The target was a putative quinol monooxygenase from Sediminibacterium, possibly a single domain of it.

Target sequence: MSQYALNTRFSAHPDKGDELLSLLMKANNIVSAAKGCRLYLISHEAEDKDVFWVNELWDTREDHAISLALDGSKELMVEAAHILAHEPKQVVLTPVGGKGAEG

Starting nanobody (VHH), numbered sequentially along the chain: QVQLVESGGRLVQTGGSLRLSCAASGDLSSINAMGWFRQAPGKEREFVAAIGLRTGRTYYADSVAGRFTISRDNAKNTVALQMNSLKPEDTAIYYCAAISLRDIPDFKLYWGQGTQVTVSS

In silico complex, binder last:
């Protein structure tokens, strides 16, 4: 089975970056318990502490889908609505190689 | 446009076994996983088990691990939950669910109507 990756850009309201980081760390706690999550890297843009990127790597798309249904995930999405300036921008990716890739 | 129909819920005694079934119909092309959630009276709906439709990988809540087994029958688009060593704490309405990741960032859960499981002392 090919791996499944996502690259998501989250924009917080001005000066809400610390709140967004706290929320993303709670999301990390949920996905760290999920089998198949290989990477959940949280970064902010070097020049903007209110804008975050999350790079995810999963063994399968199905593992990722199930993680969204785990207890706590819905509550985090509700909290995000008050922190985010707009809908996140997400790109779904198929890993094809390189250091850190399976294989 | 996914329909889920549960069956198999009934009264059983502590220590007993029960098998639930869920038949899926409609447009299943975007469904990545199916599973079961449950809701006891006065409590929130909680995750029980899930299975990936392509991989067959299974997930279980800690409270049911080792006692429940989720499986699928691809020929009938059905998912089953075998529940063994049942406890009164397992009493709940059990809901079948389907998990869809269609397009970025679309995420959707489809729900069945539920089937009652009652475990008596």
């Amino acid at each position: 089975m090919s791996q499944y990756a996502l690259n998501t850009r989250f924009s917080a309201h001005p000066d809400k970056g610390d709140e967004l980081l706290s929320l993303l760390m709670k999301a990390n706690n949920i996905v760290s318990a999920a089998k198949g999550c290989r990477l959940y890297l949280i970064s902010h843009e070097a020049e903007d502490k209110d804008v975050f990127w999350v790079n995810e790597l999963w063994d399968t798309r199905e593992d990722h889908a199930i993680s969204l249904a785990l207890d706590g995930s819905k509550e985090l999405m509700v909290e995000a609505a008050h922190i985010l300036a707009h809908e996140p921008k997400q790109v779904v990716l198929t890993p094809v190689g390189g250091k850190g890739a399976e294989g | 446009q996914v329909q889920l129909v549960e069956s198999g819920g009934r009264l059983v005694q502590t220590g007993g076994s029960l098998r639930l079934s869920c038949a899926a119909s409609g447009d299943l092309s975007s469904i990545n996983a199916m599973g079961w959630f449950r809701q006891a009276p006065g409590k929130e709906r909680e995750f029980v088990a899930a299975i990936g439709l392509r991989t067959g990988r299974t997930y279980y809540a800690d409270s049911v691990a080792g006692r429940f087994t989720i499986s699928r029958d691809n020929a009938k688009n059905t998912v089953a939950l075998q529940m063994n060593s049942l406890k009164p704490e397992d009493t709940a309405i059990y809901y079948c669910a389907a998990i869809s990741l269609r397009d970025i960032p679309d995420f959707k859960l489809y729900w069945g109507q539920g089937t009652q499981v009652t475990v008596s002392s």

None of these binders was made or tested, so every structure and every effect on binding is a prediction.

## Variant 1: Arg57Lys

Arg57Lys, in the binder's CDR2, came out behind the starting design, the initial reference, in the prediction. Arg57 had formed salt bridges with the target's Asp59 and Asp63, and with lysine the complex could not be modelled reliably. Positive charge alone was apparently insufficient, perhaps because arginine's broad guanidinium group spans two carboxylates more readily.

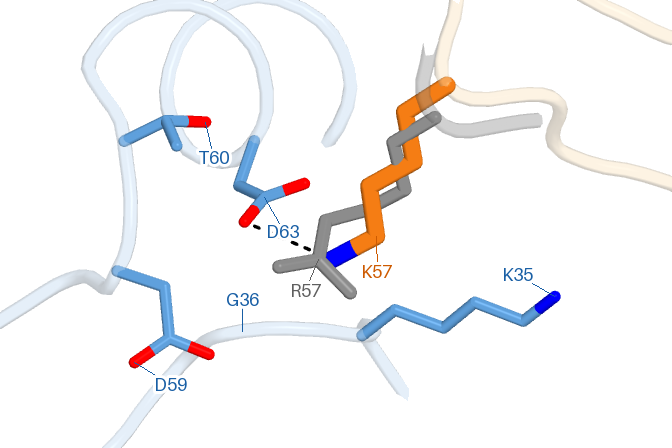
Arg57Lys is shown near target Lys35, Asp59 and Asp63, with the old side chain gray, the new one orange and target residues blue. Each close-up shows one of several predicted models, with close polar atoms joined by dashes; some don't hold up in repeat predictions, and the text doesn't count them.

## Variant 2: Arg57Leu

Arg57Leu also finished behind the reference, with no dependable placement on the target. Leucine cannot form salt bridges, so it probably left the two target aspartates without a partner.

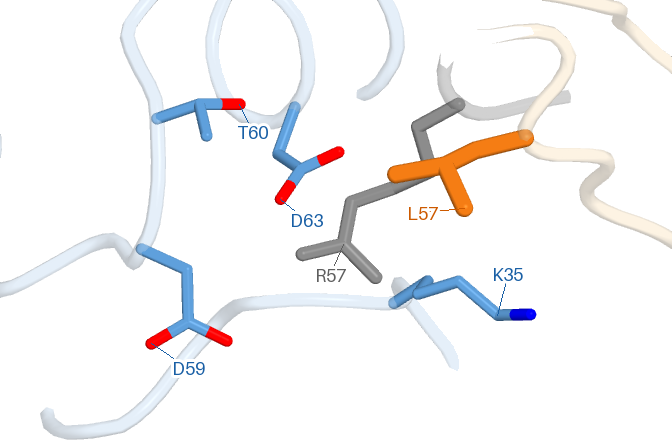
Arg57Leu is shown with target Lys35, Asp59, Thr60 and Asp63.

## Variant 3: Arg57Ile

With Arg57Ile, the prediction again fell behind and the binding arrangement was uncertain. Neither an amine nor a hydrocarbon had replaced arginine, suggesting that this acidic patch needed both its charge and its geometry.

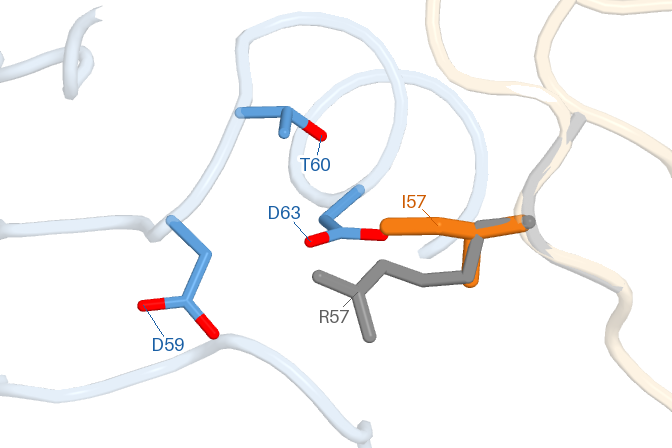
Arg57Ile, overlaid on the earlier design's pose, is shown with target Asp59, Thr60 and Asp63.

## Variant 4: Phe107His

Phe107His, in the binder's CDR3, came out behind. Phenylalanine had rested against the target's Leu68, whereas the histidine variant had no trustworthy pose. A smaller, more polar ring was presumably a poorer partner for leucine.

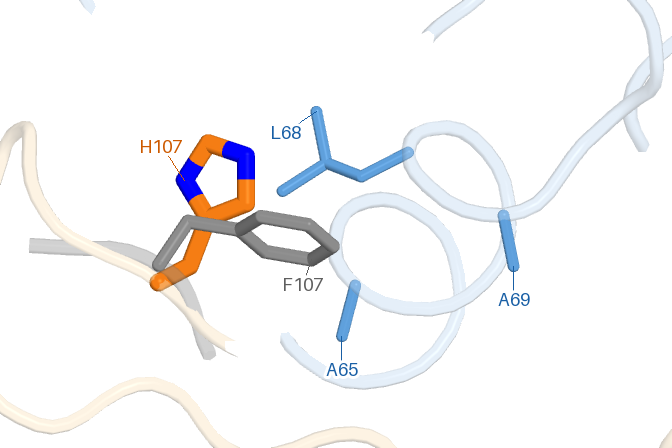
Phe107His is shown with target Ala65, Leu68 and Ala69.

## Variant 5: Tyr59Trp

The prediction placed Tyr59Trp behind the reference. In CDR2, Tyr59 had lain against the target's Lys35, Asp63 and Ile66, hydrogen bonding to the Lys35 backbone and to Asp63. Tryptophan, which gave no reliable complex, may have been too bulky to fit while presenting a polar group to Lys35.

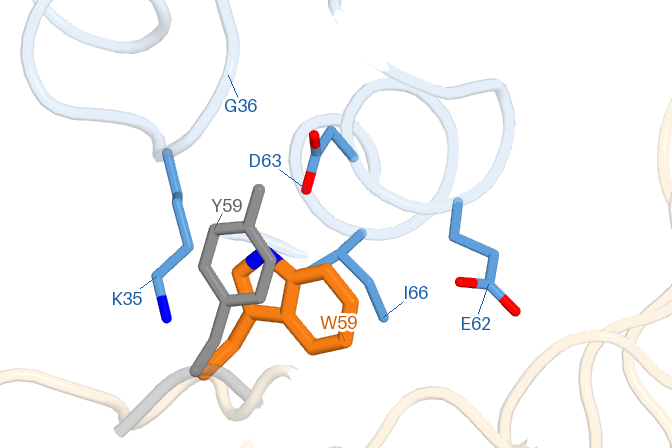
Tyr59Trp is shown with target Lys35, Asp63 and Ile66.

## Variant 6: Leu53Ser

Leu53Ser came out level with the reference and was not kept. Both versions of this CDR2 residue hydrogen bonded to the target's Glu62 through their backbone, which may explain the tolerance. Elsewhere, binder Phe37 and Ile99 lost contact with target Ala69, and binder Arg57 lost its bridge to target Asp59, without evident net cost.

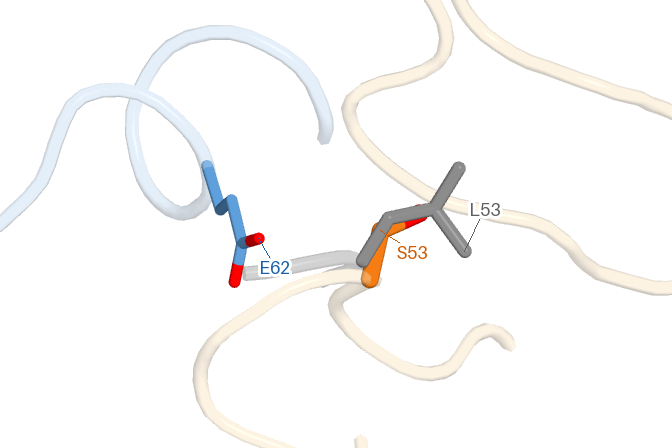
Leu53Ser is shown with target Glu62.

## Variant 7: Phe107Lys

Phe107Lys landed behind in the prediction. A contact with the target's Leu68 gave way to an uncertain pose, plausibly because a flexible, charged chain covers a nonpolar surface poorly.

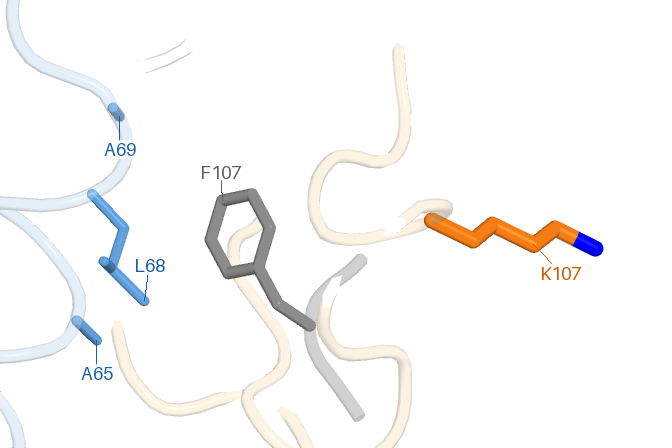
Phe107Lys, overlaid on the earlier design's pose, is shown with target Ala65, Leu68 and Ala69.

## Variant 8: Arg102His

Arg102His, in CDR3, made no clear difference, so the reference stood. Arginine had only grazed the target's Arg61, and histidine made no consistent contact. This side chain seemed to contribute little.

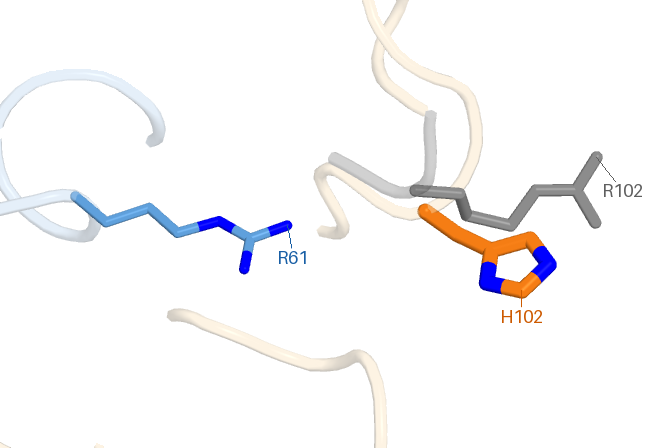
Arg102His is shown with target Arg61.

## Variant 9: Gly52Asp

Gly52Asp, in CDR2, came out behind. Glycine had just brushed the target's Glu62 and Ile66, and aspartate left the binder without a convincing placement. The added side chain may have crowded this spot, while also bringing negative charge near Glu62.

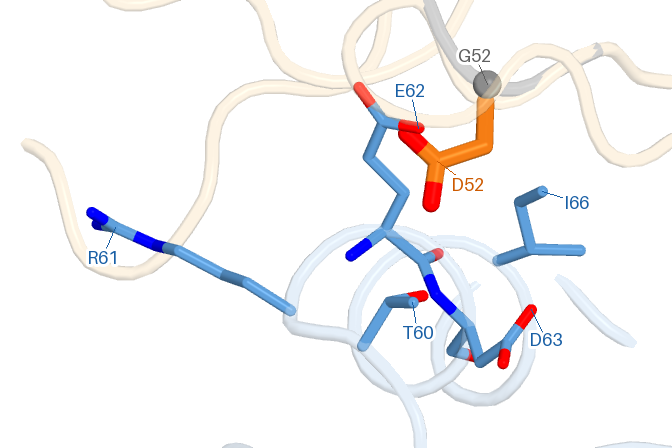
Gly52Asp, overlaid on the earlier design's pose, is shown with target Glu62, Asp63 and Ile66.

## Variant 10: Phe107Asp

For Phe107Asp, the prediction was behind the reference, again without a reliable complex. Histidine, lysine and now aspartate had all fallen short, pointing to a need for nonpolar surface against the target's Leu68.

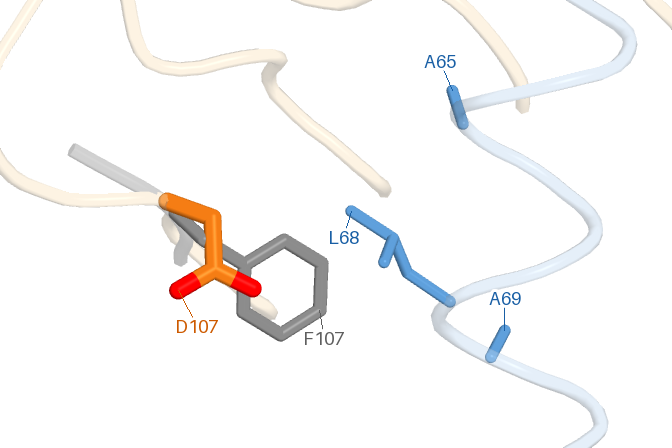
Phe107Asp is shown with target Ala65, Leu68 and Ala69.

## Variant 11: Gly52Gln

Gly52Gln trailed the reference and could not be positioned with confidence. Glutamine is neutral, so repulsion from the target's Glu62 could not be the whole explanation at this position. Lack of room seemed likelier.

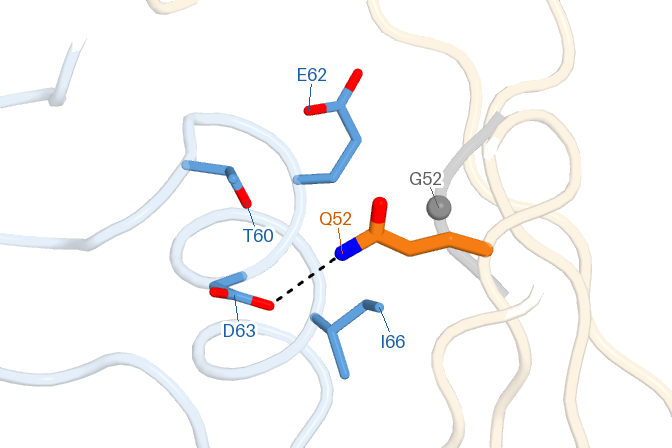
Gly52Gln is shown with target Glu62, Asp63 and Ile66.

## Variant 12: Gly52Tyr

Gly52Tyr likewise came out behind, its pose unresolved. Acidic, amide and aromatic replacements had fared alike. Glycine probably allowed CDR2 to approach the target closely, or permitted a backbone shape that other residues disfavor.

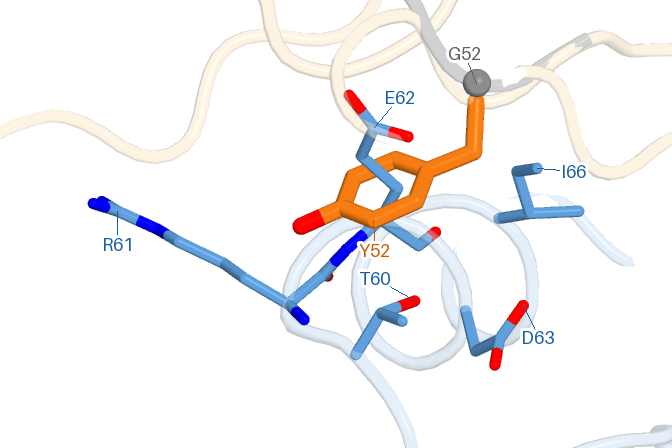
Gly52Tyr, overlaid on the earlier design's pose, is shown with target Glu62, Asp63 and Ile66.

## Variant 13: Asn32Leu

Asn32Leu, in CDR1, came out far ahead in the prediction and became the reference. Asparagine had sat against the target's Glu62 and Ala65; leucine kept Ala65 and exchanged Glu62 for Arg61. It probably suited the alanine methyl group and the hydrocarbon stem of arginine, covering them without the cost of burying a polar amide.

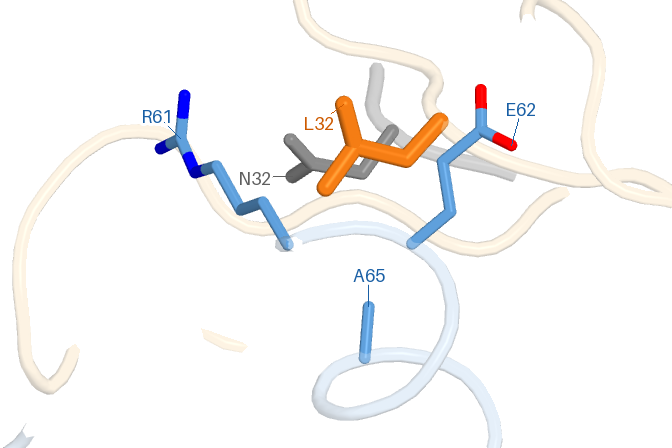
Asn32Leu is shown with target Arg61, Glu62 and Ala65.

## Variant 14: Pro105Lys

Added to Asn32Leu, Pro105Lys came out ahead and was carried forward. This CDR3 proline had made no lasting contact, whereas lysine reached the target's Glu87, though only lightly. Opposite charges may have helped, as might freeing the loop from proline, but so faint a contact did not settle the cause.

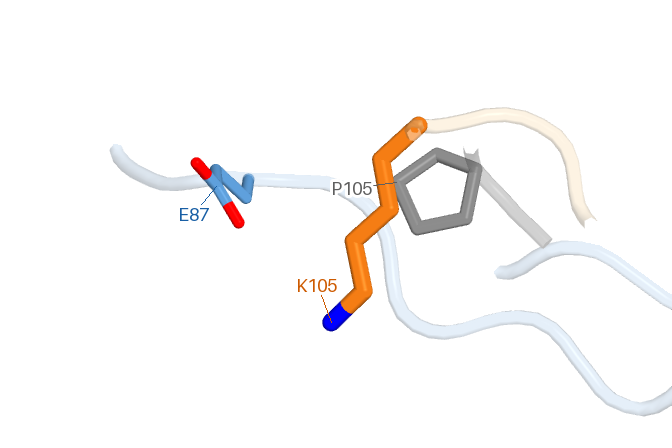
Pro105Lys is shown with target Glu87.

## Variant 15: Asp103Ser

Asp103Ser finished even with the Asn32Leu/Pro105Lys reference and was set aside. This CDR3 aspartate had no regular partner, and serine merely skimmed the target's Arg61. Binder Ile104 gained contact with target Val92 while binder Leu101 lost target Leu68, shifts that may have offset each other.

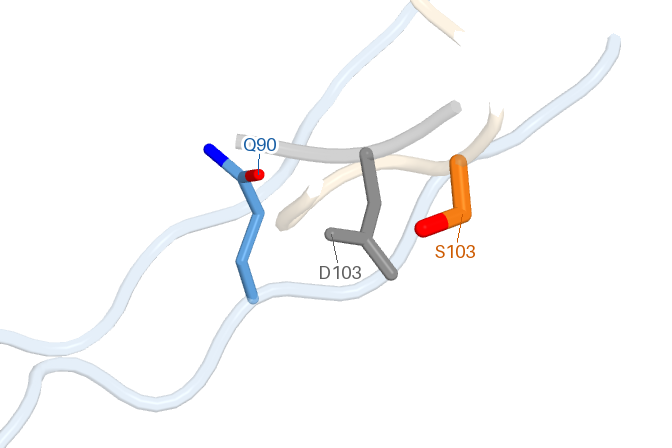
Asp103Ser is shown with target Gln90.

## Variant 16: Tyr59Gln

The prediction put Tyr59Gln ahead, and it joined Asn32Leu/Pro105Lys in the reference. Glutamine kept the hydrogen bond to the target's Lys35 backbone, gave up tyrosine's other contacts, including the bond to Asp63, and settled against target Ala34 and Leu70. Meanwhile, binder Phe47 gained contact with target Ile66. Given the earlier tryptophan result, this site seemed to prefer a slimmer side chain that could still donate a hydrogen bond.

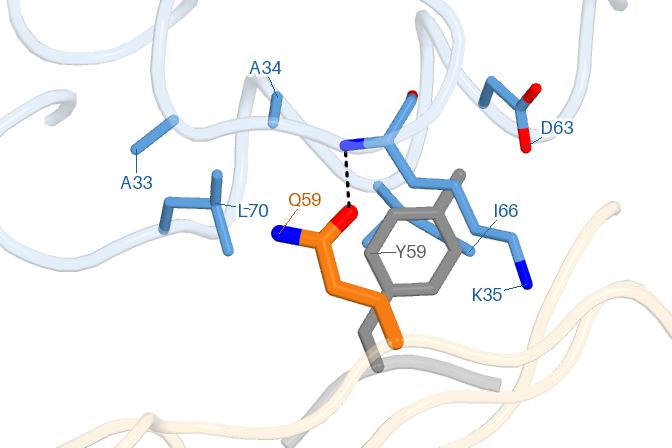
Tyr59Gln is shown with target Ala34, Lys35, Asp63, Ile66 and Leu70.

## Variant 17: Thr55Ser

Thr55Ser, in CDR2, came out neither ahead nor behind and was not adopted. Serine preserved the backbone and side-chain hydrogen bonds to the target's Glu62 but lost threonine's close fit against Thr60 and Glu62. Binder Ile104 also picked up target Val92. The threonine methyl group appeared dispensable while the hydrogen bonds remained.

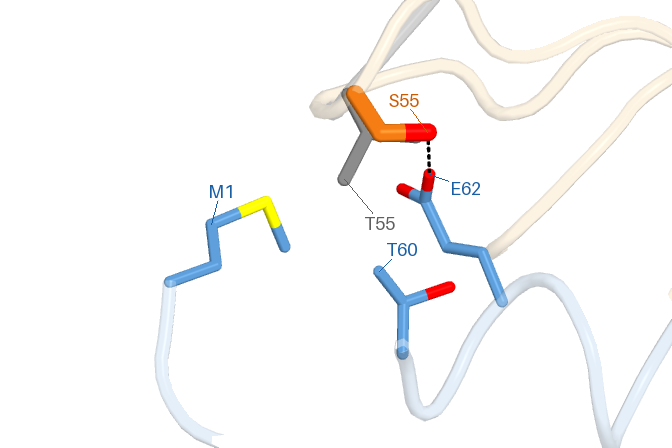
Thr55Ser is shown with target Met1, Thr60 and Glu62.

## Variant 18: Arg54Met

With Arg54Met, the prediction stayed about level, leaving the reference unchanged. Methionine lost arginine's contact with the target's Met1 but retained the backbone hydrogen bond to Glu62, while binder Gln59 gained contact with target Lys35. As at neighboring CDR2 position 53, the backbone seemed to matter more than the side chain.

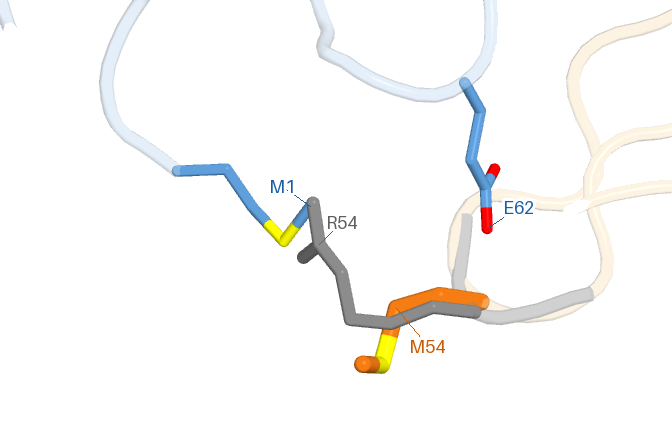
Arg54Met is shown with target Met1 and Glu62.

## What the target asked of a binder

The best design was Asn32Leu/Tyr59Gln/Pro105Lys, which came out far ahead of the start with a confidently predicted interface.

Final sequence: QVQLVESGGRLVQTGGSLRLSCAASGDLSSILAMGWFRQAPGKEREFVAAIGLRTGRTQYADSVAGRFTISRDNAKNTVALQMNSLKPEDTAIYYCAAISLRDIKDFKLYWGQGTQVTVSS

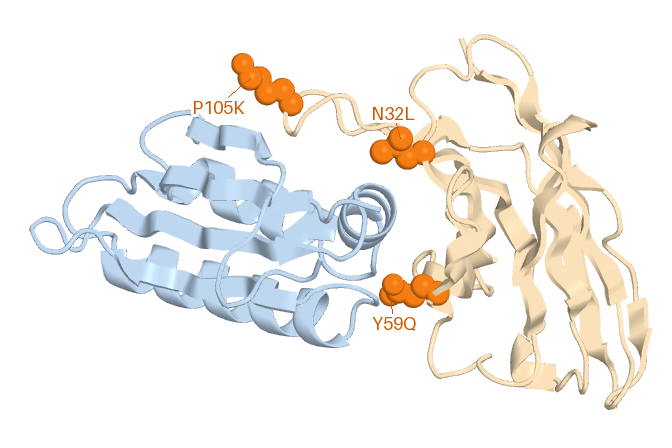
The whole final complex is shown with the target pale blue, the binder pale orange and the side chains that differ from the start as orange spheres.

The interface centered on the target's helical stretch from Arg61 to Ala69. Against its nonpolar face, the predictions favored hydrophobic binder residues: Leu32 beside target Arg61 and Ala65, and Phe107 beside target Leu68 and Ala69. Binder Ala33, Phe37, Phe47, Ala50, Ile99, Leu101 and Leu109 completed this surface, although none was varied.

The target's acidic patch favored arginine at binder position 57, bridging Asp59 and Asp63. Target Glu62 took backbone hydrogen bonds from binder residues 53 to 55, where the side-chain changes tried were tolerated, while position 52 favored glycine. Toward the edges, the predictions preferred binder Gln59, bonded to the target's Lys35 backbone, and binder Lys105, which formed a salt bridge with target Glu87 in the final model. Binder Glu44 and Glu46 remained near the like-charged target Glu75 and Asp71, at an untested cost.

The predictions argued against replacing binder Arg57, even with lysine, against adding bulk at positions 52 or 59, and against polar or charged residues at position 107.